# Design review: a minibinder for a bacterial WXG100 family type VII secretion target

Target sequence: MAIIGAVELLVTPDVLNQKAVEVEKNISNMRQRFDTMKTLVEKSKGYWIGEAGDMHRQNYSEQQDNIDQVLNRLSEHPIDLRSIAQTYSATELKVENIIQSLPGDVL

Starting binder: MPRSRRFARFFPSFLRLYIKILRLFDRFYRRLKRNPDSKASKDRGGGGSRRAARRLLADEFTTITREALQAIAILARAAEAAR

Co-folded model of the target and the binder:
């Protein structure tokens, strides 16, 4: 039986902060990928000339607000994870202080 | 409980964006396959250039989808733990 498996069931401030970092990286990669897509669409002016090309670029431009809204909404979640981790850290310190102030004969 | 419900609300918002992006790709793909509209004098640009652009955009969107699903899984597990 692996002891590590039992620890993996626990949520700690360090785990929450690490998950926030991972989500922030996912969001950053998504923003970069959408920026690349925007550039690719804009550069199509150089090889796709005419009304169909203009409509393609307009259709993509019309989605930009939706893209920005979802990315902004997603980026609120790593902030919430860090706030939760701070709450858990304060709770752990408070419990530790209470245990240390208990008389040894109570245990 | 507005903060814990924020995690649960992310999934519907992403599904809405995902559907809208799929519709954008569908419009983009259809326009890349079709010849120019009759009102355009001539669309210039070889089919190879448009086909390559479509492949690059599809690759970017596939990567975005993978990143989003990974983030959703992380957030769902964290929301359960923080309940």
């Amino acid at each position: 039986m692996a002891i590590i498996g039992a620890v993996e069931l626990l949520v700690t401030p360090d785990v929450l902060n690490q998950k926030a970092v991972e989500v922030e990286k996912n969001i950053s990669n998504m923003r970069q990928r959408f920026d690349t897509m925007k550039t690719l669409v804009e550069k199509s002016k150089g090889y796709w000339i005419g009304e169909a090309g203009d409509m393609h670029r307009q259709n993509y431009s019309e989605q930009q607000d939706n893209i920005d809204q979802v990315l902004n909404r997603l980026s609120e979640h790593p902030i919430d994870l860090r706030s939760i981790a701070q709450t858990y850290s304060a709770t752990e310190l408070k419990v530790e202080n209470i245990i240390q102030s208990l008389p040894g004969d109570v245990l | 409980m507005p903060r814990s419900r924020r995690f649960a609300r992310f999934f519907p918002s992403f599904l809405r964006l995902y559907i809208k992006i799929l519709r954008l790709f569908d419009r983009f793909y259809r326009r890349l396959k079709r010849n120019p509209d009759s009102k355009a004098s001539k669309d210039r640009g070889g089919g190879g250039s448009r086909r390559a652009a479509r492949r690059l955009l599809a690759d970017e969107f596939t990567t975005i989808t993978r990143e989003a699903l990974q983030a959703i899984a992380i957030l769902a597990r964290a929301a359960e733990a923080a309940r």

None of these binders was made or tested; all structures and binding effects are computed predictions.

## The target's Tyr47 and the binder's first helix

The binder bearing Ser49→Glu was predicted to stick to the target worse than the starting design. Ser49, in the binder's second helix, had rested against target Tyr47. With glutamate, no reliable pose emerged, suggesting that a longer, charged side chain fitted poorly beside that ring.

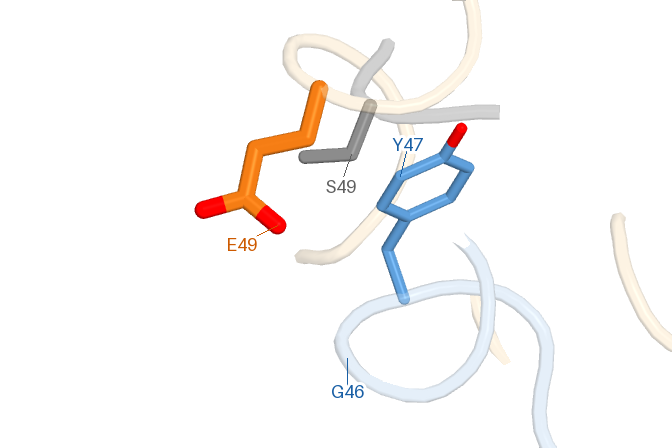
Ser49→Glu near target Gly46 and Tyr47, with the old side chain gray, the new one orange and target residues blue. Each close-up shows one of several predicted models, with close polar atoms joined by dashes; the discussion ignores those that don't recur across predictions.

Under Lys20→Asp, predicted binding was essentially unaffected. Neither side chain at this first-helix position kept steady contact with the target, which may explain why reversing the charge mattered little. Binder Ala81 lost contact with target Val11, and the starting design remained the incumbent.

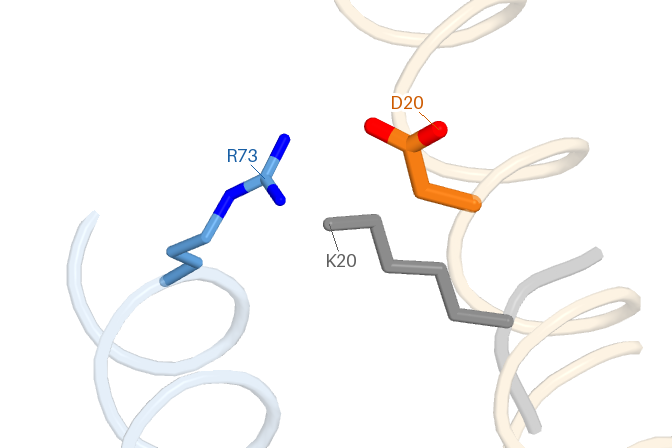
Lys20→Asp with target Arg73, the old binder laid onto the new pose.

Phe10→Asn left the design a stronger binder in the prediction. The phenylalanine had lain against target His77, whereas asparagine only grazed Arg73, Glu76 and His77. The pose shifted, and binder Phe14 gained contact with target Arg73. A small polar residue may have suited this charged patch and let the first helix settle differently. This variant became the incumbent.

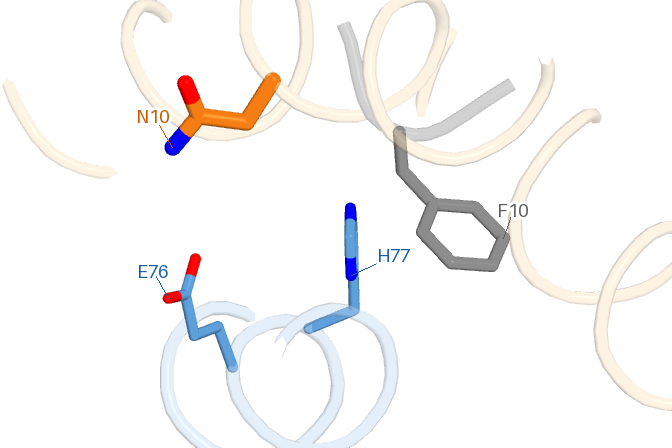
Phe10→Asn beside target Glu76 and His77, the old binder laid onto the new pose.

## Along the target's helices

Next came Leu56→Glu, which badly hurt predicted binding. Both side chains reached target Leu40 from the second helix, but glutamate brought a charge to a hydrophobic partner, probably at a cost in desolvation. The pose shifted: binder Ile21 and Phe28 gained contacts, while Phe14 left target His77 and binder Asp43 lost its hydrogen bond to target Trp48.

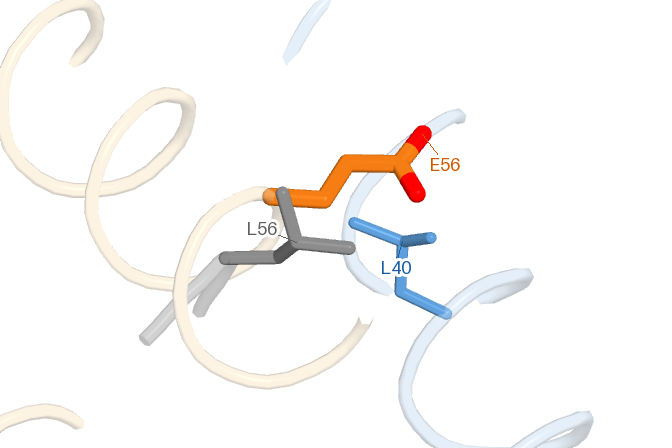
Leu56→Glu beside target Leu40.

The Ile74→Val variant was predicted to lose much of the incumbent's affinity. In the second helix, Ile74 had spanned target Lys19, Glu22 and Val23; with valine, the complex could not be modelled confidently. Valine is a carbon shorter and less favorable in helices, so reduced reach or helix stability may have been responsible.

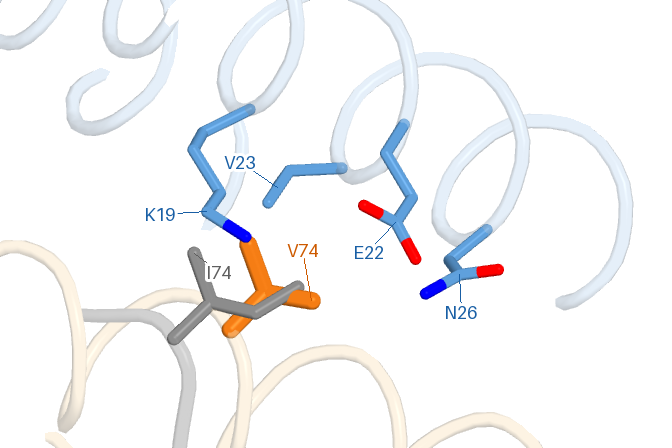
Ile74→Val among target Lys19, Glu22, Val23 and Asn26.

Within the binder's first helix, Leu17→Tyr did not appreciably alter computed affinity. Leucine had touched target Gln69 and Val70, while tyrosine lay against Arg73 in a shifted pose, and binder Phe7 lost contact with target Asp80. An aromatic ring beside arginine plausibly offset the lost contacts. The incumbent kept Leu17.

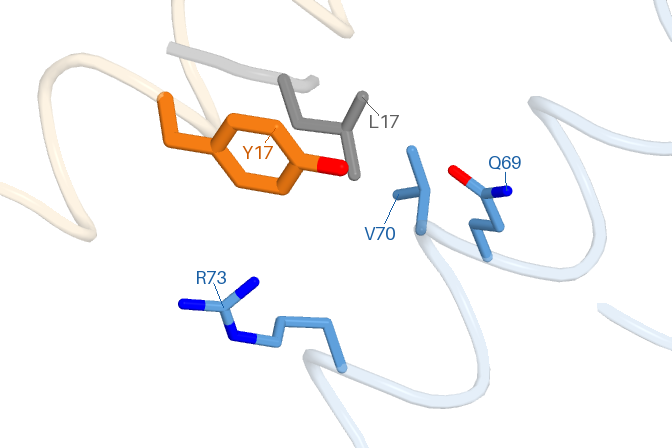
Leu17→Tyr near target Gln69, Val70 and Arg73.

The binder bearing Ala68→Glu was expected to stick far worse than the incumbent. Ala68's methyl group had sat against target Met30, and the variant had no dependable pose. This second-helix site probably offered neither room for glutamate nor a partner for its charge.

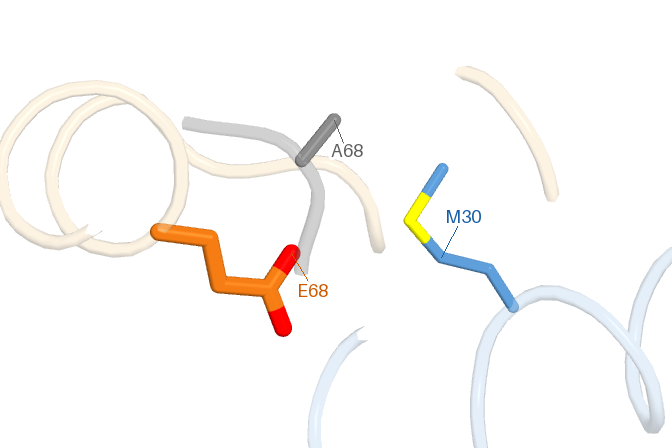
Ala68→Glu at target Met30, the variant laid onto the earlier design's pose.

Under Leu57→Glu, modelled binding was worse. Leu57 had nestled among target Met37, Leu40 and Val41. Glutamate retained those neighbors and added a hydrogen bond to target His56, with a shift in pose that rearranged first-helix contacts. The new bond apparently did not repay the cost of placing a polar group in a hydrophobic patch.

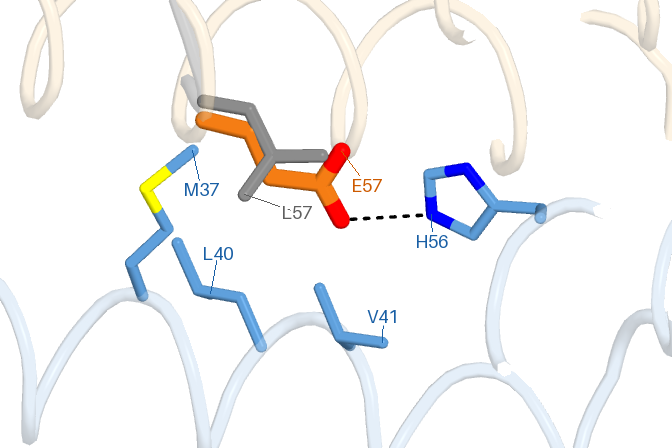
Leu57→Glu with target Met37, Leu40, Val41 and His56.

## Around the target's His77 and Leu81

Arg3→Pro made the design a stronger predicted binder. Arginine had formed a salt bridge with target Asp80; proline instead settled against Ser83 and Ile84, and binder Arg31 gained a hydrogen bond to target Asn59. Proline is often tolerated in a helix's first turn, and its compact ring may have been worth more than an exposed ion pair. The new incumbent carried Pro3 and Asn10.

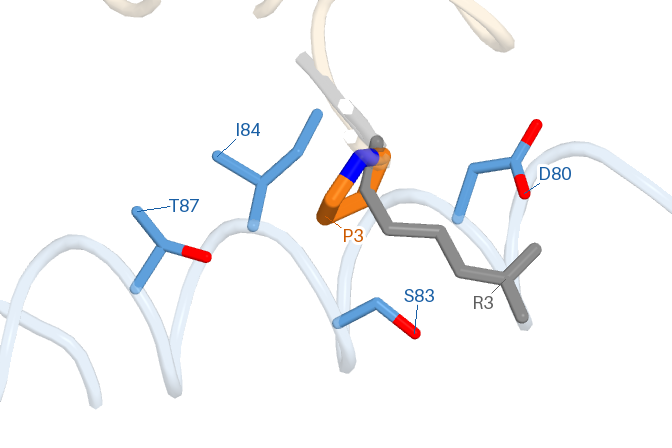
Arg3→Pro near target Asp80, Ser83, Ile84 and Thr87.

The reversion Asn10→Phe greatly hurt predicted binding. Asparagine had only brushed target Arg73, Glu76, His77 and Asp80, whereas phenylalanine pressed against Arg73 and His77. Binder Ala53 gained a contact, but Pro3 lost target Ser83, Phe7 lost target Asp80, and Arg31 lost its hydrogen bond. As the earlier comparison suggested, the ring seemed to improve local contact at the expense of the helix's overall seating.

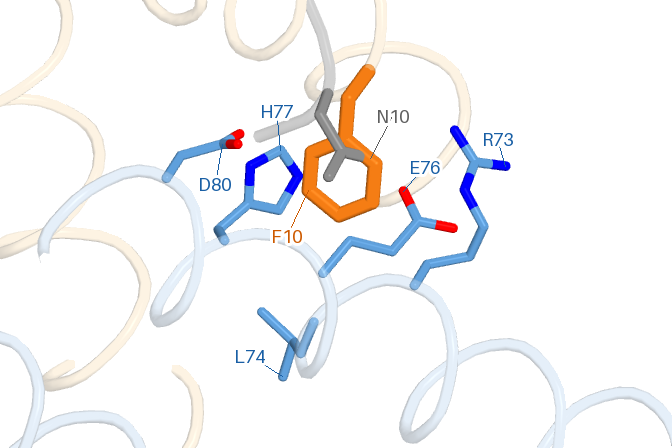
Asn10→Phe among target Arg73, Leu74, Glu76, His77 and Asp80.

The Ala78→Trp variant gained predicted affinity. Late in the second helix, alanine had scarcely reached target Leu81, while tryptophan contacted Val11, Leu16 and Leu81. The large indole probably covered hydrophobic surface that had been left open. Trp78 joined Pro3 and Asn10 in the incumbent.

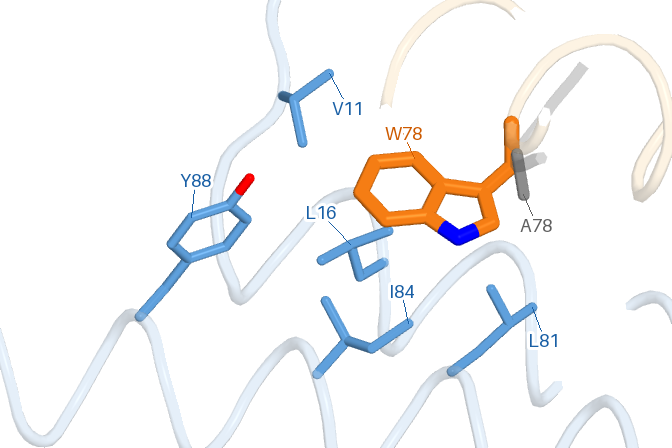
Ala78→Trp with target Val11, Leu16, Leu81, Ile84 and Tyr88.

One helical turn earlier, Leu75→Tyr sharply decreased the binder's computed affinity. Leucine had fitted between target Val23, His77 and Leu81, and tyrosine yielded no credible pose. Unlike position 78, this site was already occupied and probably could not take a rigid ring with a polar tip.

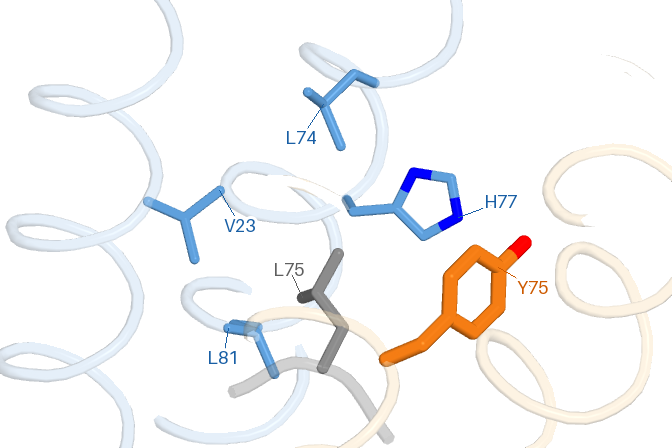
Leu75→Tyr among target Val23, Leu74, His77 and Leu81, the variant laid onto the earlier design's pose.

## The target's Trp48 loop and flanking helices

The binder bearing Asn35→Gln was predicted to stick far worse than the incumbent. At the end of the first helix, asparagine had just grazed target Trp48, and glutamine made fuller contact. Binder Phe28, Arg31 and Ala53 gained contacts too, but Arg6 lost a contact with target Asp80, and Phe11 and Phe14 lost interactions with target His77. Closer contact at one end may have loosened the other.

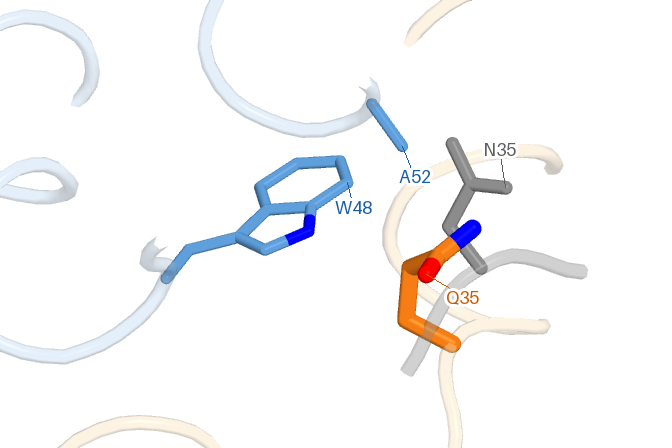
Asn35→Gln beside target Trp48 and Ala52.

Under Leu57→Asn, predicted binding was far worse. Leucine's fit against target Met37, Leu40 and Val41 gave way to an uncertain pose. Together with the glutamate result, this suggested that polarity, charged or neutral, was unwelcome here.

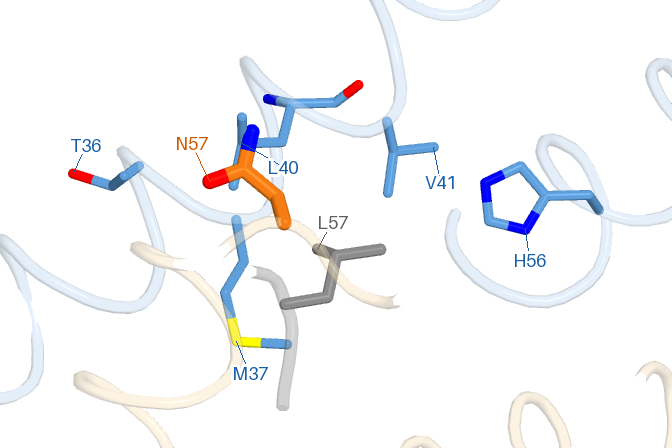
Leu57→Asn with target Thr36, Met37, Leu40, Val41 and His56, the variant laid onto the earlier design's pose.

Lys20→Thr left the design a much weaker binder in the model. Lysine had only skimmed target Asn66, and threonine made no lasting contact. Far away, binder Pro3, Ser4 and Arg6 lost contacts with target Ser83, Ile84 and Asp80, respectively. Since aspartate had been tolerated in the starting design, the local contacts did not explain this loss.

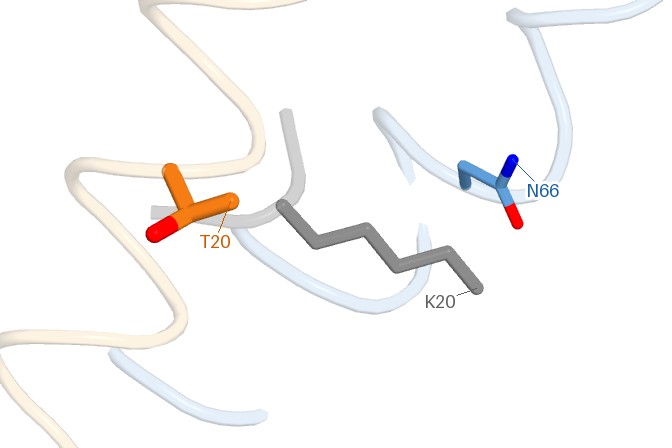
Lys20→Thr near target Asn66.

In the binder's loop, Arg44→Gly severely hurt predicted binding. Arg44 had rested against target Ile49 and shared a backbone-to-backbone hydrogen bond with it; glycine held neither interaction. Binder Arg31 also lost its hydrogen bond, though Tyr18 and Ala53 gained contacts. Glycine can form the same backbone bond, so lengthening an existing glycine run may have made the loop too flexible to hold it.

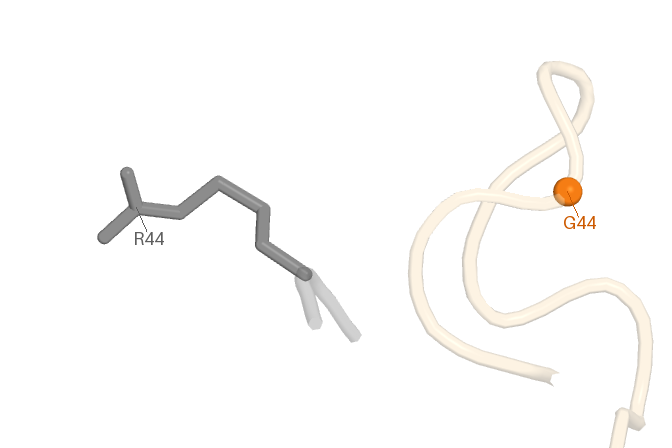
Arg44→Gly, the old binder laid onto the new pose, with no target residue close enough to draw.

## What the target wants from a binder

The best design combined Arg3→Pro + Phe10→Asn + Ala78→Trp. It was predicted to bind far better than the starting design, with a confidently modelled interface.

Final binder: MPPSRRFARNFPSFLRLYIKILRLFDRFYRRLKRNPDSKASKDRGGGGSRRAARRLLADEFTTITREALQAIAILARWAEAAR

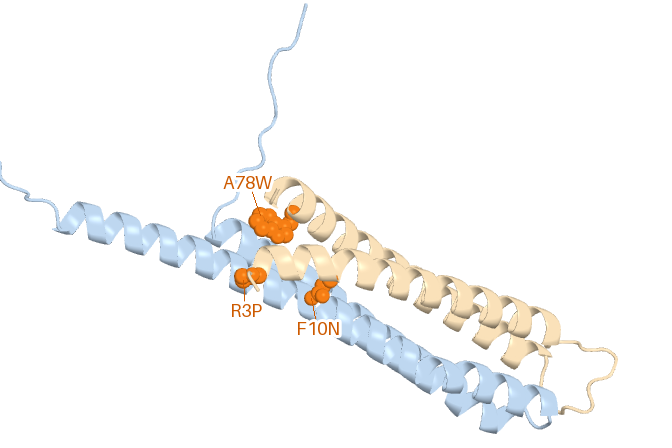
The final complex, with the target pale blue, the binder pale orange and side chains that differ from the start as orange spheres.

The predictions favored a second helix with closely fitted nonpolar side chains: Leu56 and Leu57 at the target's Met37, Leu40 and Val41 patch, small Ala68 at target Met30, Ile74 and Leu75 around target Val23, and bulky Trp78 over target Val11, Leu16 and Leu81. Binder Glu60 and Glu67 supplied polar links to target Arg33 and to Asn26 and Asn29, though neither was varied.

On the first helix, they favored compact Pro3 beside target Ile84 and small, polar Asn10 near target His77, while position 17 accepted leucine or tyrosine. Binder Phe7, Phe14, Phe25 and Phe28 provided extensive contact but went untested. At the target's loop, the predictions favored keeping binder Asn35, Arg44 and Ser49.

They disfavored polar residues against the hydrophobic patches, shortening Ile74, enlarging Leu75, phenylalanine at position 10, threonine at 20 and glycine at 44. An added contact was not enough on its own: several variants gained one locally and still lost predicted affinity as contacts changed elsewhere.